Antibody Fv recognition of a Sphingomonas winged helix DNA-binding protein

Target, the winged helix DNA-binding protein from Sphingomonas (possibly one domain of it): MRHEPATHEELGCAIREIEALLDRLRAKEAQQPAPAPGLLERAELMYQERRARDRMFGTDLFGEAAWDMLLDLYIHHGRNTLVPVSSACIGAAVPPSTALRCLGKLEASGLVMRRADVDDRRRSLVTLSDKGRRMMELYLASSWVG

Starting Fv (numbered sequentially along each chain; H: marks heavy-chain residues, L: light-chain residues, and no prefix the target's): VH: QVQLVQSGAEVKKPGESVKVSCKASGYTFTSGTIHWVRQAPGQGLEWMGWINPRYNIPQYNEKFKGRVTITADKSTSTAYMELSSLRSEDTAVYYCARLNRRSAYWGQGTTVTVSS VL: DIQMTQSPSSLSASVGDRVTITCKASQNINKNLAWYQQKPGKAPKLLISSASTLQSGVPSRFSGSGSGTDFTLTISSLQPEDFATYFCQQHGPLSVTFGQGTKVEIK

Structure prediction before any mutation:
């Protein structure tokens, strides 16, 4: 995993300040610090490889909906993306009823939380809890093989 | 060949802090975690925590939470363990180690003696 | 928080004896268990990884077995250089736990 060569060096005056404020508000709304450099990319690669395995072998063969939902939520946290319940269920890579049950288990375990979407009161948002984010961070940073 | 070389022995008084260094060579420093393990005289091995230098993320044994700080400096390929508010029961040999499921490489150990 | 319990805590044996040391994990750790040898004043030396995989340069008289919660280190014919303390270790993604050690002594 390598440091990318180019950063987003192009920055303007007022637009950058507005974008920075939005980023801060979204980070505060998520109530979680941003992922360490490179850790988000590791999570993205893991998620993509699992979807590729499912395409190759068939989705009915493997069942780790909770793990796939946690990875997806961690990725969205790193991108500062709001995640409605429906999107979290898609991220679990299983049928919606199975994904909803999985979300309930993750909530009961204290790894995820739901809250009302202040911008669209017809839906709920899903985020990692502080515990869930911390556990994902530690797992992704751990090394079982060097 | 993987090599972990630790700083020298320390003598401390209760209430002080100690910081032990562990310089790594013979592998890519950011490729895996560095663990800290201590051993009191005549006792077993006690895991204190690890750090992943790539992400600068440490994990601690809850027993030591609040007293131990594990850090890494990528520019010198060196990990550090600092233990604060020392007590006589912290007298031990402190090891750094590169541990994973297939292999283990240990530093030579650093004796820390806490006495009044 | 996985606990590792070794038995016995110490034993006395003669050169040539078969020595068996056991290690029990408080939860299923699959085969994520290592065995170490430690001599006085030295850092631990890895003997066996993944419950049964012998490390390079370790004599074949050492063997490991087990899976799940119950593990065994066996020295088939004890040699003078084998008098040492032996530790088991589990390695999880978040933490590492050592057994309390087994001291193998002459006589």
């Amino acid at each position: 995993m390598r440091h990318e060569p180019a950063t987003h060096e192009e920055l303007g005056c007022a637009i950058r300040e507005i974008e920075a404020l939005l980023d801060r508000l979204r980070a505060k709304e998520a109530q979680q610090p941003a992922p360490a450099p490179g850790l988000l990319e590791r999570a993205e690669l893991m998620y993509q490889e699992r979807r590729a395995r499912d395409r190759m072998f068939g989705t009915d063969l493997f069942g780790e909906a909770a793990w796939d939902m946690l990875l997806d939520l961690y990725i969205h946290h790193g991108r500062n993306t709001l995640v409605p319940v429906s999107s979290a269920c898609i991220g679990a890579a299983v049928p919606p009823s199975t994904a909803l049950r999985c979300l309930g288990k993750l909530e009961a375990s204290g790894l995820v939380m739901r809250r009302a979407d202040v911008d669209d009161r017809r839906r709920s948002l899903v985020t990692l809890s502080d515990k869930g984010r911390r556990m994902m961070e530690l797992y992704l940073a751990s090394s079982w093989v060097g | 060949q993987v090599q972990l070389v630790q700083s020298g022995a320390e003598v401390k008084k209760p209430g002080e802090s100690v910081k032990v260094s562990c310089k790594a060579s013979g592998y890519t420093f950011t490729s895996g975690t560095i663990h800290w393990v201590r051993q009191a005289p005549g006792q077993g091995l006690e895991w204190m925590g690890w750090i992943n230098p790539r992400y600068n993320i440490p994990q601690y044994n809850e027993k030591f939470k609040g007293r131990v700080t594990i850090t890494a400096d990528k520019s010198t390929s060196t990990a550090y363990m600092e233990l604060s508010s020392l007590r006589s029961e912290d007298t031990a040999v402190y090891y750094c180690a590169r541990l994973n499921r297939r292999s283990a490489y240990w530093g030579q150990g650093t004796t820390v003696t806490v006495s009044s | 928080d996985i606990q590792m319990t070794q038995s016995p805590s110490s034993l006395s044996a003669s050169v040539g004896d078969r020595v068996t040391i056991t290690c029990k994990a408080s939860q299923n750790i699959n085969k994520n268990l290592a065995w170490y040898q430690q001599k006085p004043g030295k850092a631990p030396k890895l003997l066996i990884s993944s419950a049964s995989t012998l490390q390079s340069g370790v004599p074949s008289r050492f063997s490991g077995s087990g899976s799940g919660t119950d593990f065994t280190l066996t020295i088939s014919s004890l040699q003078p250089e084998d008098f040492a303390t032996y530790f088991c270790q589990q390695h999880g993604p978040l933490s590492v736990t050592f057994g309390q050690g087994t001291k193998v002594e002459i006589k």

All structures and binding effects were predicted by computation, and none was measured.

1. The binder was changed by L:H91I, and what followed was a predicted enhancement of binding. This CDR-L3 position only grazed S143 and W144, both as histidine and as isoleucine. Elsewhere, H:Y55 gained packing and a hydrogen bond with R42, while the L:P93 backbone lost its hydrogen bond to S142. A nonpolar side chain may have suited the neighborhood of the W144 indole, although the local contacts did not explain the gain. The candidate became the current lead.

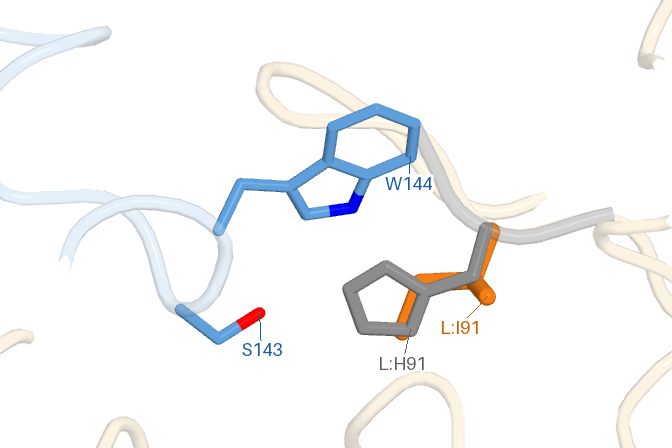
L:H91I beside target S143 and W144, with the old side chain in gray, the new one in orange and target residues in blue. In every panel, a dashed line is a polar contact in that particular model; a bond that most other predictions lack is treated as absent in the text.

2. When H:N52D + H:Y55F + H:R101S + L:L94F was introduced, the prediction was far looser binding than for the current lead, and the candidate could not be placed reliably. In CDR-H2 of the lead, H:N52 had hydrogen-bonded to the A141 backbone, and H:Y55 had lain against A36, G38, L39, R42 and A141. H:R101 in CDR-H3 had contacted W144, and L:L94 in CDR-L3 had contacted L138. Aspartate lacks asparagine's amide donor and phenylalanine lacks tyrosine's hydroxyl, so lost hydrogen bonds may have contributed.

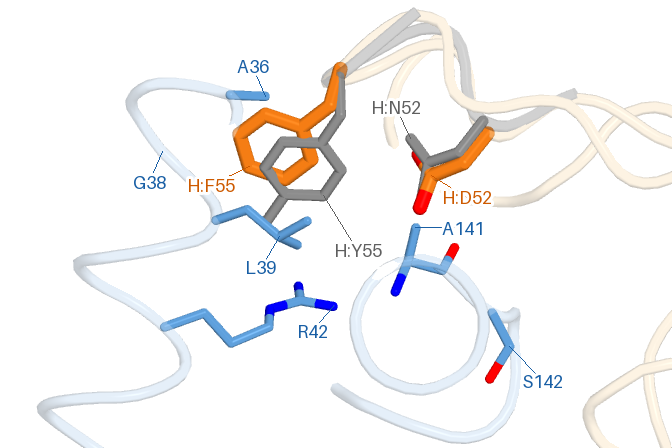
H:Y55F and H:N52D laid onto the earlier pose, near target A36, G38, L39, R42, A141 and S142.

3. According to the prediction, the H:R54K + H:P58T + L:I91L + L:G92D candidate bound about as well as the current lead, which was retained. In CDR-H2, H:K54 made no steady contact where H:R54 had approached the like-charged R42. H:T58 preserved the hydrogen bond to R134, as befits a bond made through the binder's backbone. Both CDR-L3 positions remained marginal contacts of W144. New interactions of H:T33 with S143 and L:P93 with S142 may have offset the loss of H:Y55 contact with R42 and H:N52 packing against A141.

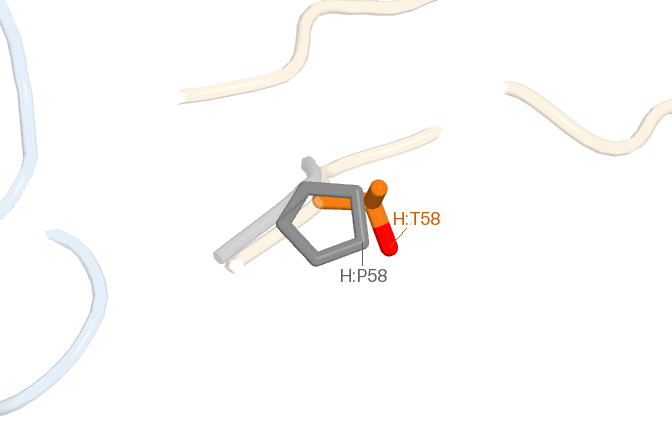
H:P58T, with no target residue close enough to be drawn.

4. The mutations H:Y55W + H:I57N + H:R101G + L:P93T brought a large predicted impairment, and no dependable binding mode emerged. Besides altering H:Y55, they replaced H:I57 of CDR-H2, which had rested on E137 and A141, and L:P93 of CDR-L3, which had rested on Y139 and W144. Glycine also removed the H:R101 side chain from beside W144. Loss of nonpolar contact on both the helix and the C-terminal tail was a plausible cause, but no mutation could be singled out.

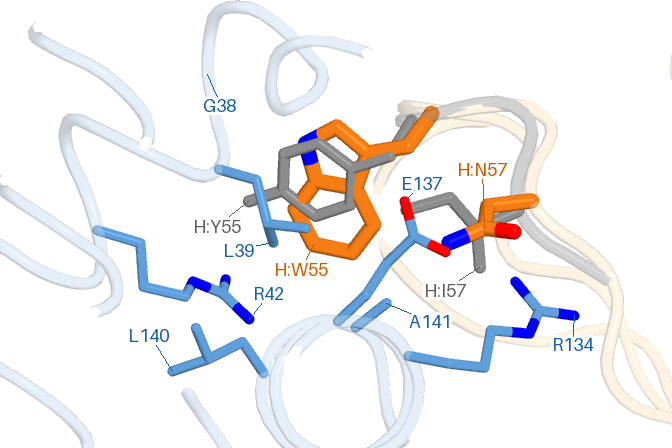
H:Y55W and H:I57N laid onto the earlier pose, near target G38, L39, R42, R134, E137 and A141.

5. Introducing H:G32H + H:N52S + H:P58R + H:N100D gave tighter predicted binding. In CDR-H3, H:N100 had only brushed S143, whereas H:D100 lay against W144 and G146. H:H32 in CDR-H1 came within slight reach of S143, H:S52 gave up the hydrogen bond to A141, and H:R58 kept the backbone bond to R134. H:T33 gained hydrogen bonds to S143, and H:R101 paired backbone to backbone with W144. H:Y55 lost R42, but the like-charge approach of H:R54 to that residue also disappeared. A closer grip on the target's tail probably accounted for the gain, and all four mutations were carried into the new current lead.

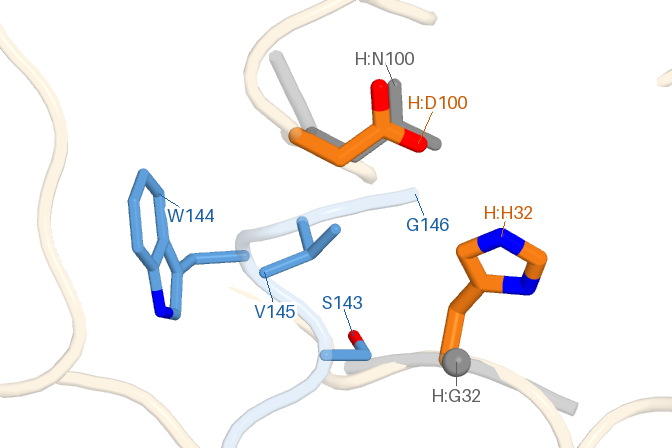
H:N100D and H:G32H beside target S143, W144, V145 and G146.

6. The H:Y55E + H:R102K + L:I91Y + L:L94F candidate was predicted to bind far worse than the current lead. H:E55 touched A36 and L39 but no longer G38 or A141, putting a charge on a largely nonpolar patch. In CDR-H3, H:K102 lost the faint contact that arginine had made with V145. L:Y91 met W144, as isoleucine did in this lead, and L:F94 reached M135 as well as L138. These aromatic contacts evidently did not compensate, and the tail lost both its H:D100 contacts and its backbone pairing with H:R101.

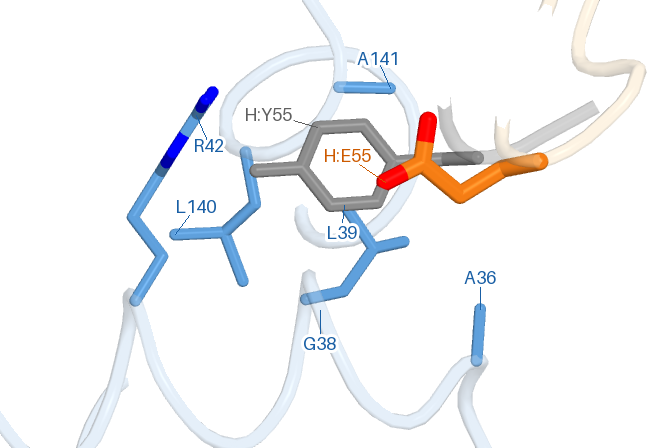
H:Y55E near target A36, G38, L39, R42, L140 and A141.

7. The binder was changed by H:S31R + H:T33N + H:Y55R + H:I57V, with a severe impairment as the predicted result. In CDR-H1, position 31 stayed peripheral to S143, and H:N33 hydrogen-bonded to S142 and the S143 backbone in place of threonine's bonds to S143. H:R55 retained tyrosine's neighbors and added a bond to the P37 backbone, while H:V57 still met E137 and A141. H:W50 lost contact with A141, and H:R101 lost the lead's hydrogen bond to the V145 backbone. So much of the interface survived that the contacts explained the size of the decline poorly.

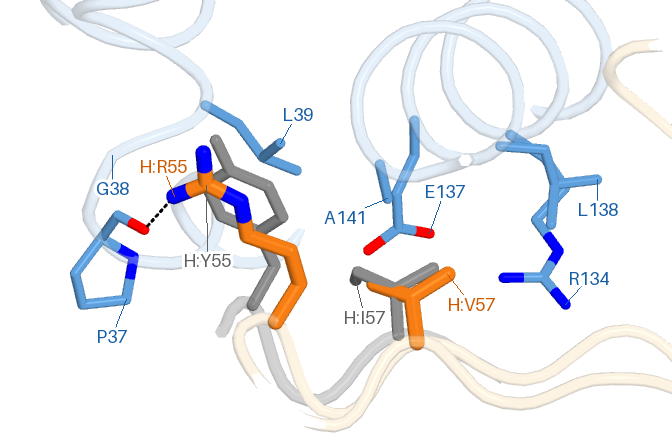
H:Y55R and H:I57V near target P37, G38, L39, E137, L138 and A141.

8. With H:Y55G + H:I57L + H:R58G + L:G92L, the expected binding was much looser, and the position of the Fv became uncertain. Glycine removed the ring that had covered G38, L39 and A141, and leucine changed the branching beside E137. Glycines at positions 55 and 58 may also have made CDR-H2 too flexible to present its backbone to R134. L:G92, formerly just touching S142 and W144, acquired bulk whose effect could not be separated from the rest.

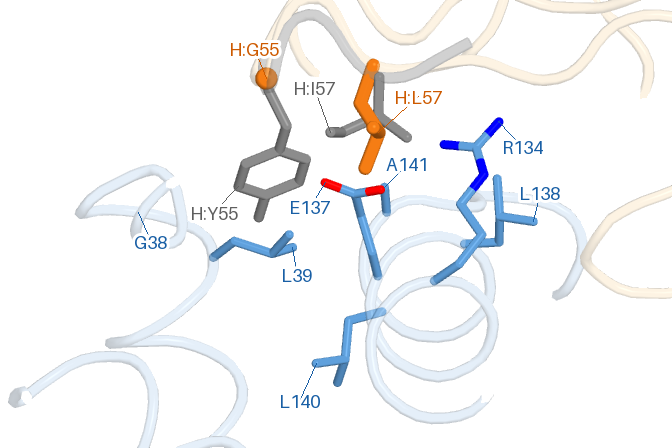
H:I57L and H:Y55G laid onto the earlier pose, near target G38, L39, R134, E137, L138 and A141.

9. According to the prediction, H:I57V + L:G92V + L:P93V + L:L94R bound far worse than the current lead. H:V57 kept isoleucine's partners, but L:V92 had no steady contact, and L:V93 held Y139 without proline's contact with W144. L:R94 brought a charge against the nonpolar L138. H:D100 parted from W144 and G146, and H:W50 from A141. Rebuilding this stretch of CDR-L3 may have disturbed the seating of W144 between the two chains.

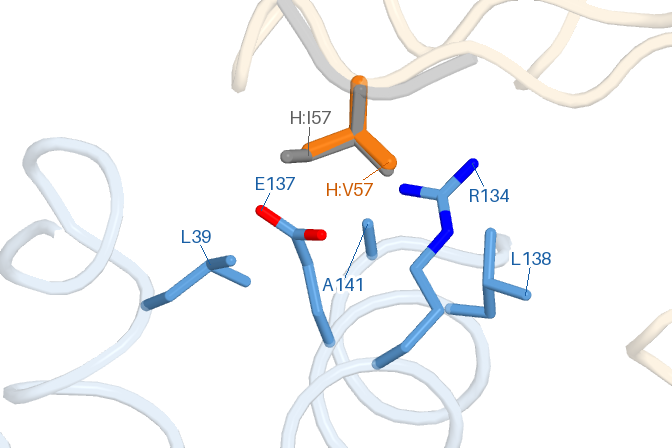
H:I57V near target L39, R134, E137, L138 and A141.

10. The single mutation L:L94T had no net effect on predicted binding and was not carried forward. Threonine contacted L138 as leucine had, and the L:P93 backbone regained its hydrogen bond to S142. A smaller, partly polar side chain thus appeared sufficient here, perhaps because H:W50 and H:Q59 also covered L138 in the lead.

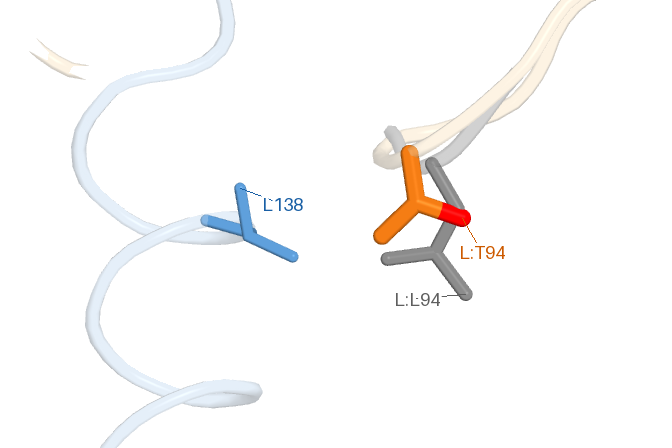
L:L94T beside target L138.

11. When L:P93W was introduced alone, the model gave looser binding. Tryptophan kept proline's contacts with Y139 and W144, extended to M135 and L138, and made a backbone hydrogen bond to S142. Its neighbor L:L94, however, lost L138. The indole may have displaced that leucine, or the loop may have needed proline's rigidity. A wider set of contacts did not amount to a better predicted fit.

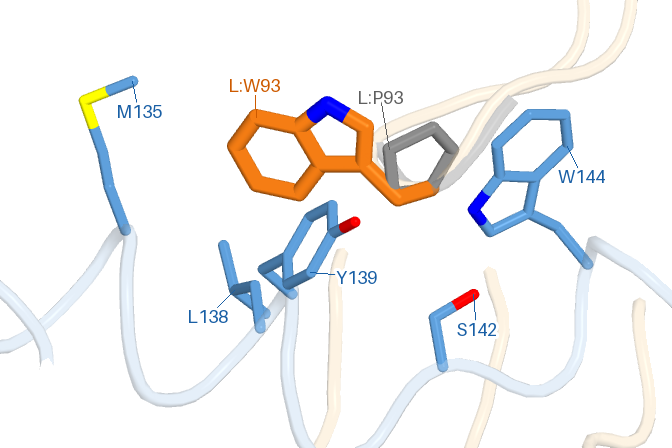
L:P93W among target M135, L138, Y139, S142 and W144.

12. The H:H32Y + H:W50F + H:R101L + L:N32D candidate was predicted to bind worse than the current lead, and in a different pose. H:Y32 lay against R79 rather than near S143. H:F50 in CDR-H2 met L82, where tryptophan had spanned L138, A141 and S142. H:L101 met H77 instead of W144 and V145, and in CDR-L1, L:D32 exchanged asparagine's contact with W144 for a salt bridge to R133. Changing several anchors together probably undermined the original site, and the new contacts did not make up for it.

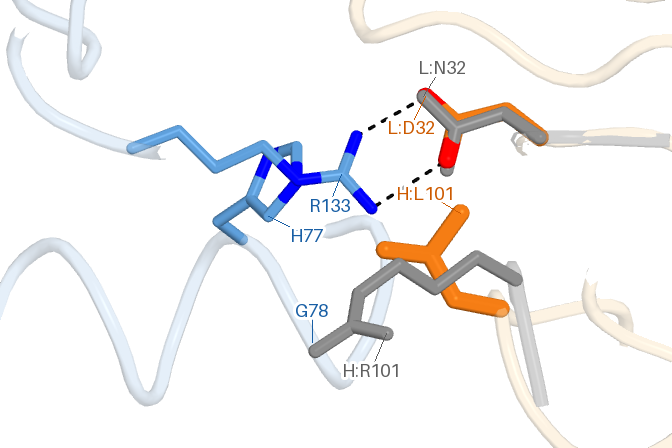
H:R101L and L:N32D near target H77, G78 and R133, with the old binder laid onto the new pose.

13. The binder was changed by H:S52N + H:D100N + H:R101P + L:I91H, and a large predicted impairment followed. Three of these mutations restored starting residues. H:N52 recovered its bond to A141 and L:H91 bonded to S143, but H:N100 withdrew from W144 and G146. H:P101 still touched W144, without arginine's hydrogen bonds to the W144 and V145 backbone; proline has neither a backbone NH nor a side-chain donor. H:T33 also lost its bonds to S143, although the H:L99 backbone gained one. The result was consistent with a reliance on hydrogen bonding along the tail.

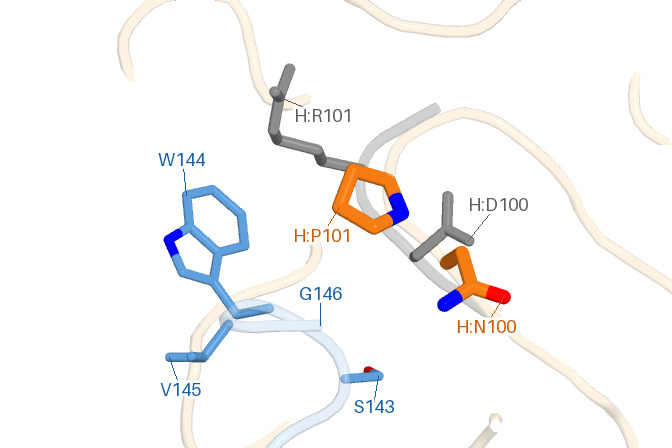
H:R101P and H:D100N beside target S143, W144, V145 and G146.

14. Introducing H:S52E + H:Y55S + H:R58P + H:R102G gave far looser predicted binding, with no trustworthy placement of the Fv. Glutamate put a longer, charged side chain where serine had skimmed A141, and serine at position 55 removed the aromatic cover of G38 and L39. Glycine removed the side chain at the slight V145 contact. Proline at position 58 had supported the R134 bond in the starting design, making it a less likely cause.

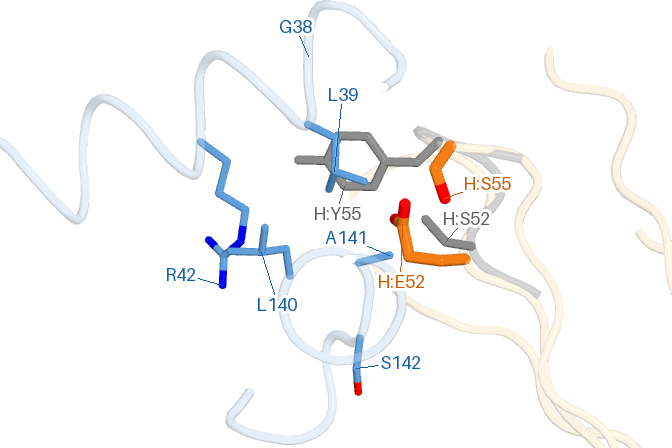
H:Y55S and H:S52E laid onto the earlier pose, near target G38, L39, R42, L140, A141 and S142.

The best design was candidate 5, carrying L:H91I + H:G32H + H:N52S + H:P58R + H:N100D. It was predicted to bind far better than the starting Fv, with moderate confidence in the modelled interface.

Final Fv: VH: QVQLVQSGAEVKKPGESVKVSCKASGYTFTSHTIHWVRQAPGQGLEWMGWISPRYNIRQYNEKFKGRVTITADKSTSTAYMELSSLRSEDTAVYYCARLDRRSAYWGQGTTVTVSS VL: DIQMTQSPSSLSASVGDRVTITCKASQNINKNLAWYQQKPGKAPKLLISSASTLQSGVPSRFSGSGSGTDFTLTISSLQPEDFATYFCQQIGPLSVTFGQGTKVEIK

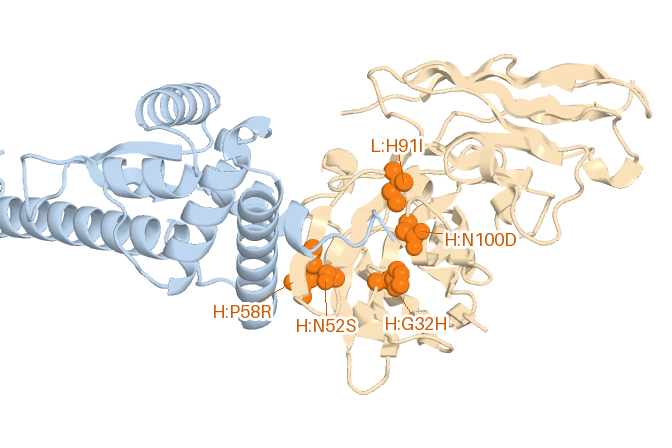
The final complex, with the target in pale blue, the binder in pale orange and the side chains that differ from the start as orange spheres.

The predictions favored a binder that held the target's C-terminal tail, S142 to G146, while covering the adjoining helical surface. At the tail, they favored hydrogen bonds from H:T33 to S143 and from H:R101 to the W144 and V145 backbone. W144 was best surrounded by H:D100, H:R101, L:N32, an aliphatic residue at L:91 and the compact L:P93. On the helices, they favored aromatic H:W50 over L138 and A141, aliphatic H:I57 against E137 and A141, and H:Y55 over G38 and L39. There was more latitude at H:58, which bonded through its backbone, and at L:94, where threonine matched leucine.

The predictions disfavored tryptophan at L:93 and mutation sets that pulled H:D100 away from the tail. Every candidate that replaced H:Y55 or H:R101 also fared worse, although always with other mutations present, so the case for keeping those two residues remained an inference.